# Antibody Fv variants against the Spo0A C-terminal domain

The target was the sporulation initiation factor Spo0A C-terminal domain-containing protein from Clostridia.

Target sequence: MEIRTIERLIRSLGIGATYRGYRYLCYGINLCLSDEEYLLSISKLLYPTIAKEYNTTLSSVERDIRTVVQVCWDKGNKSLLQDIALHPLQNKPTASEFLDIVVAYIQHTSDINSTI

Starting Fv, numbered sequentially along each chain: VH: EVQLVESGGGLVQPGRSLRLSCAASGFSENTLSLHWVRQVPGKGLEWVSGIFVIIDSTGYVKSVKGRFTISRDNAKNSLYLQMNSLRAEDTALYYCVKSDRSSGSRGGTYSWGQGTLVTVSS VL: DIQMTQSPSTLSASVGDRVTITCRASQSIGYKLAWYQQKPGKAPKFLIYKASNLGRGTPSRFSGSGDGTEFSLTISSLQPDDFATYYCLEEFHPPYTFGQGTKVEIK

Co-folded model of the target and the binder:
Amino acid sequence: MEIRTIERLIRSLGIGATYRGYRYLCYGINLCLSDEEYLLSISKLLYPTIAKEYNTTLSSVERDIRTVVQVCWDKGNKSLLQDIALHPLQNKPTASEFLDIVVAYIQHTSDINSTI
Amino acid sequence: EVQLVESGGGLVQPGRSLRLSCAASGFSENTLSLHWVRQVPGKGLEWVSGIFVIIDSTGYVKSVKGRFTISRDNAKNSLYLQMNSLRAEDTALYYCVKSDRSSGSRGGTYSWGQGTLVTVSS
Amino acid sequence: DIQMTQSPSTLSASVGDRVTITCRASQSIGYKLAWYQQKPGKAPKFLIYKASNLGRGTPSRFSGSGDGTEFSLTISSLQPDDFATYYCLEEFHPPYTFGQGTKVEIK
């Protein structure tokens, strides 16, 4: 999966590149697309891997991702997030729910008869 | 309301090519996806191909993959379907479809054209 | 690949009748189901999205319900304008799949 595709979707959700969480989120989504174990083990695998890549702490990654999820919900494109979700969203999703929504959308729209 | 007008259908022999066009009165930032759907006269509907705008990906039903190519031109508000190696089973009325995302408190929409007929016969 | 099965294939009804059409998916599709109406010689007309939400211009006598694998379209009091063929469409995972259609005929 091209990182540019992930970046276009995240920007469409109203999360700009000026947030540190933007880069963590885009990198994290790319990891989840390449290996589903990252999505299954967010706290134990995904966040530590992001923290290592960006030379920061696990707690900083977790906080900064939570922040951009809040940005999407409060000031960003909440309606697009609700449109791509497989189930109705009545409340702001957790970071893990947000990741699942975005990863599933990319997988479902990228896997149809595959683009080689 | 968006108006969609298909063109480019006709009678062609098997193995030949056609290019379908769909002119829209406007694509917007709300456009989520663009599709071709076909219907054999008197039969049901079949999704053929789509462009998923946000992630810029394309997809095809298995029976046309490798033979058909979907594309768009945003400057002209146009959607295209290049149809190569046509077969008798491709005979159908081809509809252009535009899916728009939800806005405000109500609801996404689908806009359909009136269709352009493709007949593949010797 | 997801299979969509509509029932019945044909339904005979009178003006004023309550009509229910069902659609079953071969796997869970969440609420990602749309309903369309098609009259002869016309393009399909969008009725319902996300299983239960009325499209713009859809009369209130139409309602949709369901999630997962079982869905229904109900017309509470059939009108002359409602004699048509109805299709469900799954929008969960491309390639998208239509049901085979349900023709609603005058009795």

All structures were modeled, and every effect on binding is a prediction drawn from them rather than a measurement.

## CDR-L3 at target H108

With VL H93->K installed, the Fv was predicted to be a far superior binder. Lysine in this CDR-L3 position packed against target H108, as histidine had done, while the neighboring VL F92 gained a backbone hydrogen bond to H108. The flexible side chain may have let the loop settle closer to the end of the target helix. This variant became the running best.

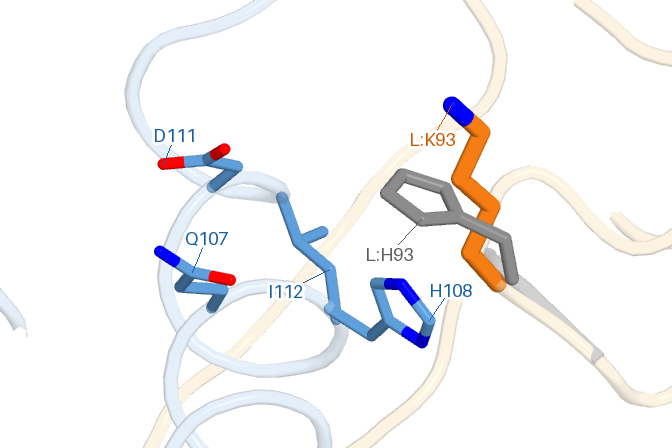
VL H93->K is shown near target Q107, H108, D111 and I112, with the old side chain in gray, the new one in orange and target residues in blue. Each close-up shows one of several predicted models, with close polar atoms joined by dashes; the discussion ignores those that don't recur across predictions.

## The first and second CDRs and the target helices

Here VH L32->Y, VH F52->W and VL Y31->P together lowered predicted binding sharply. The variant could not be placed reliably on the target, so its contacts were unknown. In the running best, VH L32 in CDR-H1 had grazed target L80 and D83, and VH F52 in CDR-H2 had rested on target T109 and I112. VL Y31 in CDR-L1 had covered target L86, H87 and P88, with hydrogen bonds to the backbones of Q82 and L86. Two swaps added bulk and the proline removed a backbone NH, but none could be singled out. All three were discarded.

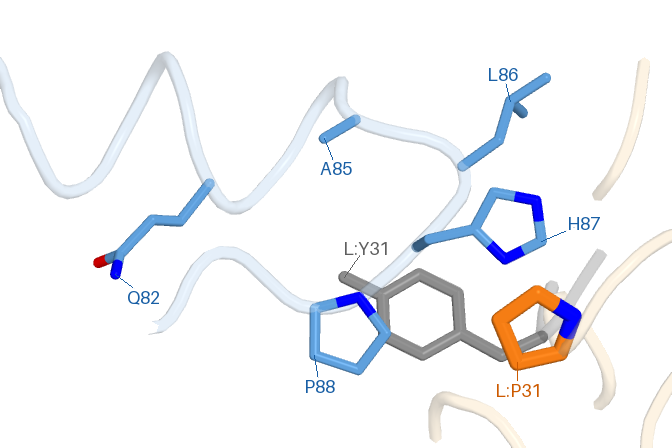
VL Y31->P is shown with target Q82, A85, L86, H87 and P88, the variant having been laid onto the earlier design's pose.

When VH L32->Y was applied alone, modeled binding weakened. Tyrosine reached further than leucine and packed against target L80, I84 and Y105. Across the interface, however, VL F92 lost its hydrogen bond to target H108, and VL K93 lost its packing there. The larger ring may have shifted the Fv, gaining local contact at the light chain's expense. Leucine was retained.

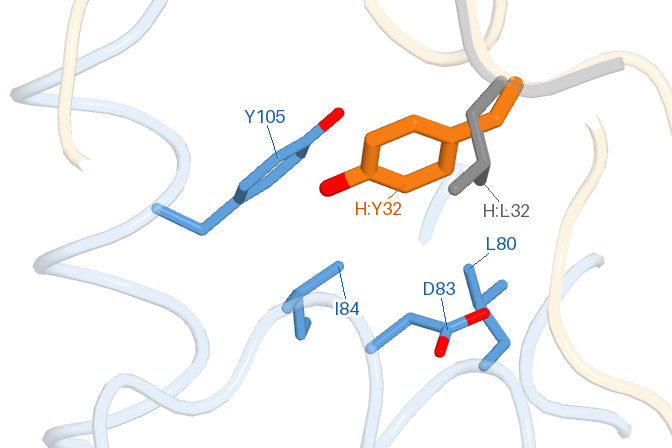
VH L32->Y is shown with target L80, D83, I84 and Y105.

VH I54->W, within CDR-H2, strongly disfavored binding in the prediction, and no dependable binding mode emerged. Isoleucine had lain against target L9 and L80 while its backbone hydrogen-bonded to target R8. This hydrophobic spot between helices probably had too little room for an indole ring. The swap was dropped.

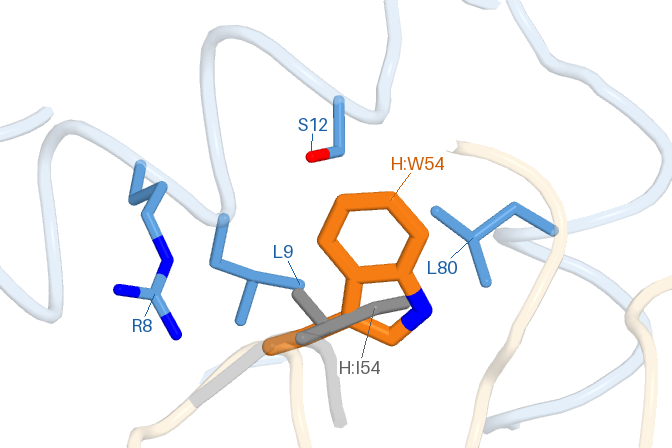
VH I54->W is shown with target R8, L9, S12 and L80.

## CDR-H3 and CDR-L1 along target S79 to P88

Under VH S102->Q, predicted affinity went down. The backbone at this CDR-H3 position kept its hydrogen bond to target D83 and added one to target S79, so the contacts did not explain the decline. A long polar side chain may simply have been harder to accommodate than serine. The running best was unchanged.

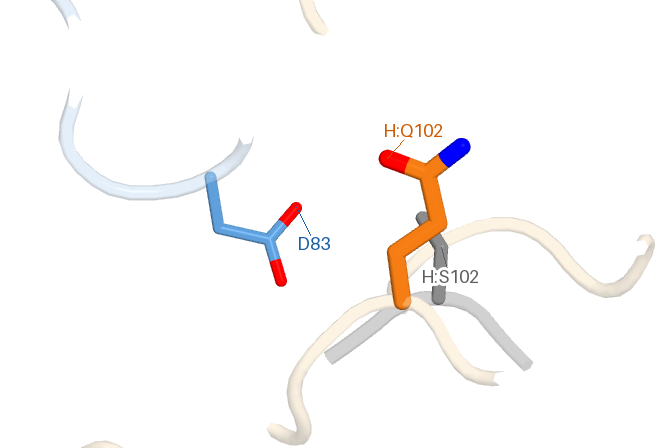
VH S102->Q is shown with target D83.

For the VL Y31->Q variant, binding was expected to decrease relative to the running best. Glutamine packed only on target H87, giving up tyrosine's contacts with L86 and P88 and its hydrogen bonds to the Q82 and L86 backbones. A new hydrogen bond from VL D67 to target H87 evidently did not compensate. The cost may have come from a looser hold on this target loop, including the lost backbone pairing with L86. Tyrosine stayed.

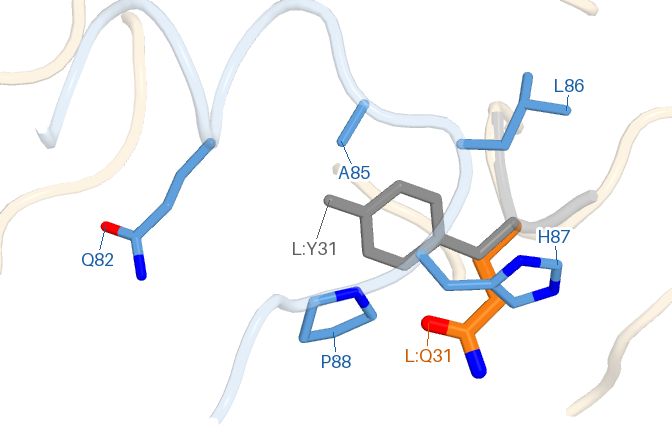
VL Y31->Q is shown with target Q82, A85, L86, H87 and P88.

## CDR-H2 and CDR-L3 around target R8 and T109

With VH I54->S installed, the Fv was modeled as an inferior binder. Serine only brushed target R8, L9, S12 and L80, and the backbone hydrogen bond to R8 disappeared. VH I55 gained packing on target Y105 and VH D56 on target R8, but VL F92 lost its bond to target H108. Together with the tryptophan result, this suggested that the site needed a medium-sized hydrophobic side chain. Isoleucine was kept.

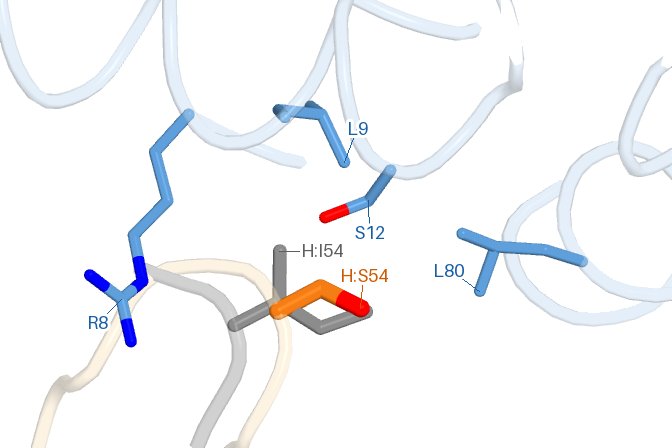
VH I54->S is shown with target R8, L9, S12 and L80.

Here VH G59->N kept predicted binding about steady. Glycine in this CDR-H2 position had made only glancing contact with target I112 and N113, whereas asparagine hydrogen-bonded to the backbone of target T109. VH I54 gained packing on target S12 and VH S57 on target S110, while VH F52 and VL P94 both lost contact with target I112. The gains and losses appeared to cancel, and the swap was not adopted.

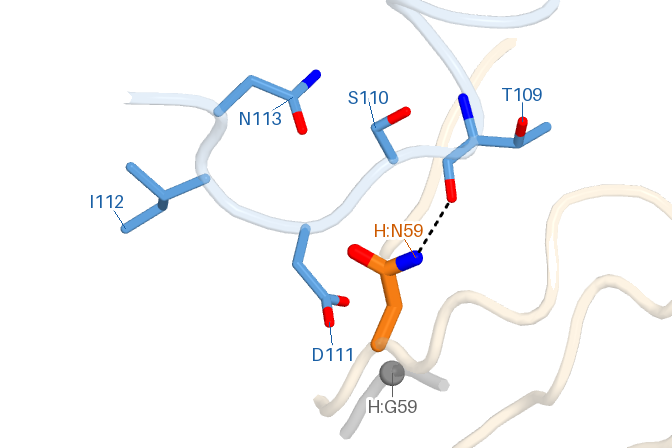
VH G59->N is shown with target T109, S110, D111, I112 and N113.

When VL P94->V was applied, binding was predicted to strengthen greatly. Proline in CDR-L3 had packed on target I112. Valine instead packed on target T109 and formed a backbone-to-backbone hydrogen bond with target H108. Unlike proline, valine has a backbone NH to donate, which plausibly suited the free carbonyls at the end of a helix. Elsewhere, framework residue VH K65 gained a salt bridge to target D111, VH S57 packed on target S110, and VH F52 left target I112. This variant, which also carried VL K93, became the running best.

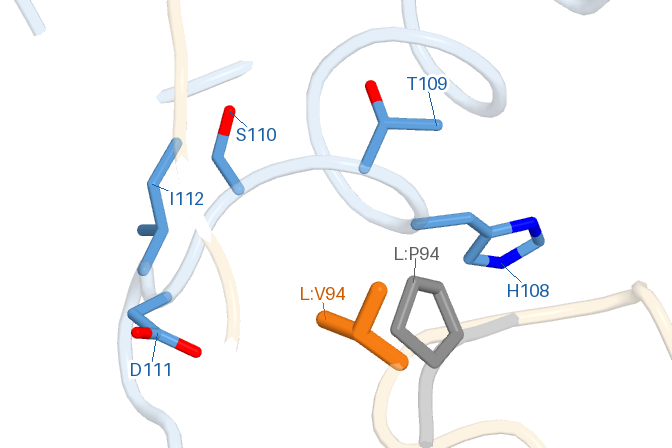
VL P94->V is shown with target H108, T109, S110, D111 and I112.

## CDR-H3 and its partner loops around target D83

The combination of VH S103->T, VH G108->Q and VL Y31->A had a roughly neutral influence on predicted binding. Neither CDR-H3 position had touched the target consistently before, but VH T103 now grazed target S79 and VH Q108 packed on target D83. VL A31 lost the ring's packing on target L86, H87 and P88, yet kept the backbone pairing with L86. New hydrogen bonds linked VH R101 to target N77, the VH S102 backbone to target S79, and VL D67 to target H87. The tyrosine ring was thus dispensable in this setting, perhaps because the backbone bond survived or the new contacts compensated. None of the swaps was carried forward.

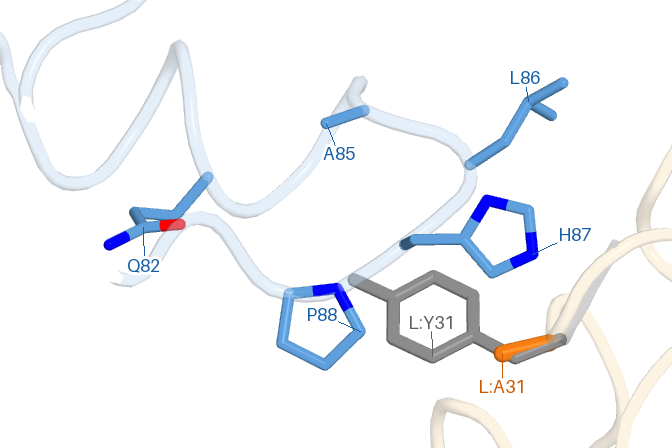
VL Y31->A is shown with target Q82, A85, L86, H87 and P88.

Under VH F52->Y, VH R101->Y and VL Y31->N, computed affinity went down steeply. VH Y52 packed on target T109 as phenylalanine had. In CDR-H3, VH Y101 turned arginine's faint contacts with target N77, L80 and D83 into packing on all three and a hydrogen bond to N77. VL N31 kept its backbone bond and packing with target L86 but lost H87 and P88, although VL D67 again bonded to H87.

Three other interactions vanished: the VH K65 salt bridge to target D111, the VH S102 side-chain hydrogen bond to target D83, and the VL V94 packing on target T109. These scattered losses suggested a shift of the whole Fv, which could not be assigned to one swap. The running best stood.

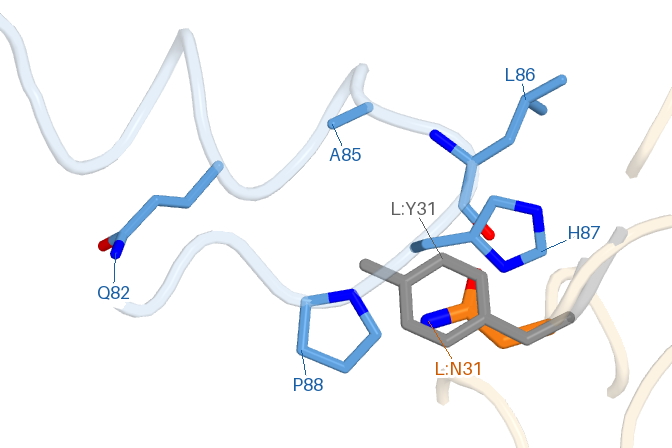
VL Y31->N is shown with target Q82, A85, L86, H87 and P88.

For the variant with only VH G108->Q, binding was expected to stay level with the running best. Glutamine packed on target D83, where glycine had made no lasting contact. That aspartate was already engaged by other Fv residues, so further packing may have added little. The swap was not kept on its own.

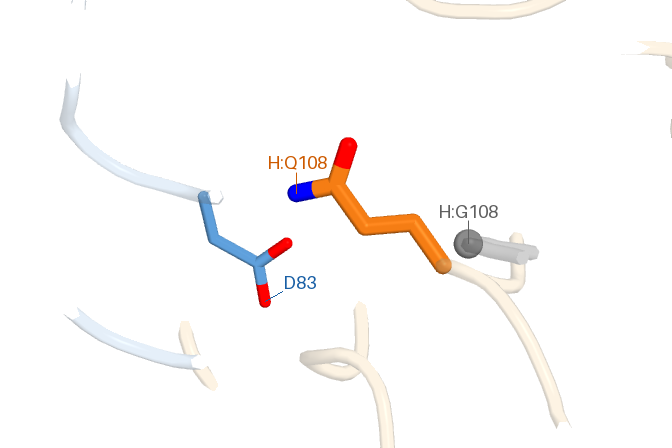
VH G108->Q is shown with target D83.

With VH S103->T installed alone, the Fv was predicted to be an essentially equivalent binder. Neither serine nor threonine made persistent contact with the target, consistent with an added methyl group lying outside the interface. Serine was retained.

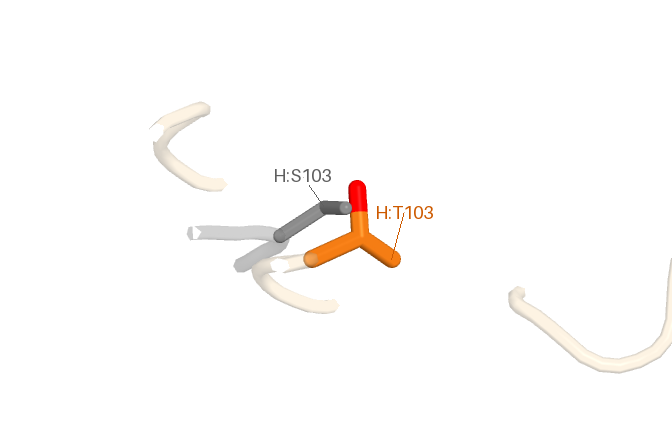
VH S103->T is shown with no target residue close enough to be drawn.

Here VH R101->Y, VH G107->P and VH G108->Q, all in CDR-H3, raised predicted binding. Where arginine had only skimmed the surface, VH Y101 hydrogen-bonded to target N77 and packed on target L80 and D83. VH P107, like the glycine before it, stayed clear of the target, and VH Q108 touched D83 lightly. Tyrosine's ring and hydroxyl suited this partly hydrophobic, partly polar patch, and proline may have stiffened the loop. Neither was tested alone, however, and the same tyrosine had appeared in a much poorer variant, so the gain could be credited only to the set. All three swaps entered the running best.

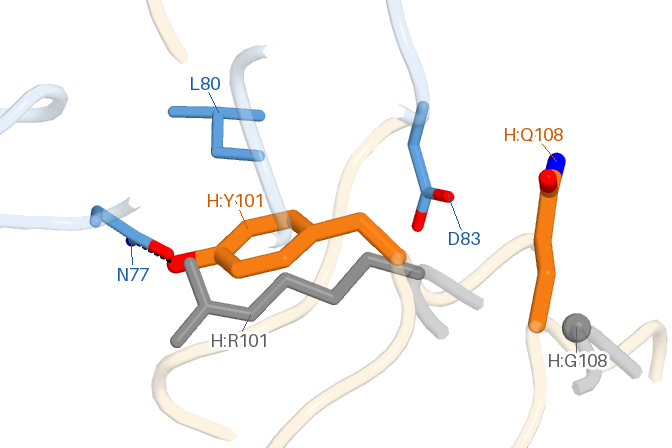
VH R101->Y and VH G108->Q are shown with target N77, L80 and D83.

## The complete interface

The best design overall carried VL H93->K, VL P94->V, VH R101->Y, VH G107->P and VH G108->Q. Its interface was modeled with confidence, and it was predicted to bind far better than the starting Fv.

Final Fv: VH: EVQLVESGGGLVQPGRSLRLSCAASGFSENTLSLHWVRQVPGKGLEWVSGIFVIIDSTGYVKSVKGRFTISRDNAKNSLYLQMNSLRAEDTALYYCVKSDYSSGSRPQTYSWGQGTLVTVSS VL: DIQMTQSPSTLSASVGDRVTITCRASQSIGYKLAWYQQKPGKAPKFLIYKASNLGRGTPSRFSGSGDGTEFSLTISSLQPDDFATYYCLEEFKVPYTFGQGTKVEIK

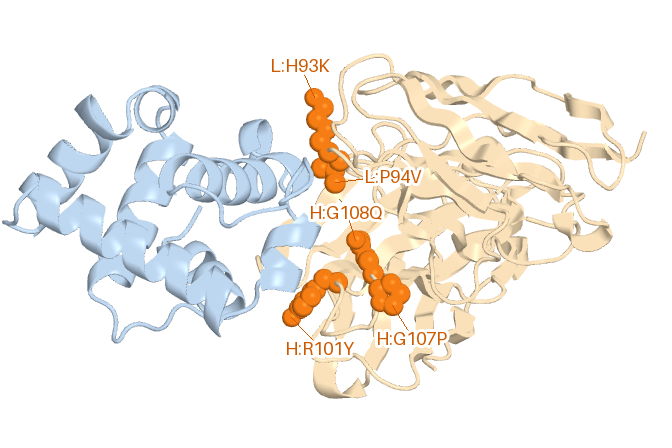
The whole final complex is shown with the target in pale blue, the Fv in pale orange and the side chains that differ from the start as orange spheres.

The predictions most clearly favored a close fit of CDR-L3 to target H108 and T109. This came from lysine at VL 93 and a small branched residue rather than proline at VL 94, with backbone hydrogen bonds from VL F92 and V94 to H108. VH F52 and S57 also held target T109, and VH K65 paired with target D111.

At target L9 and L80, the models preferred a medium-sized hydrophobic residue at VH 54, supported by VH I55 on L9. Target D83 was met by the small polar VH S102 and the positive VL K50 and K32, with VH Y101 alongside as part of the favored CDR-H3 set. On the target loop from L86 to P88, tyrosine at VL 31 was never bettered, although alanine was tolerated in one combination.

The predictions argued against tryptophan or serine at VH 54, tyrosine at VH 32, and glutamine at VH 102 or VL 31. Larger rings at VH 52 appeared only in poor combinations and remained suspect rather than proven harmful. Added local contacts were not enough in themselves, particularly when CDR-L3 lost part of its hold on target H108 or T109.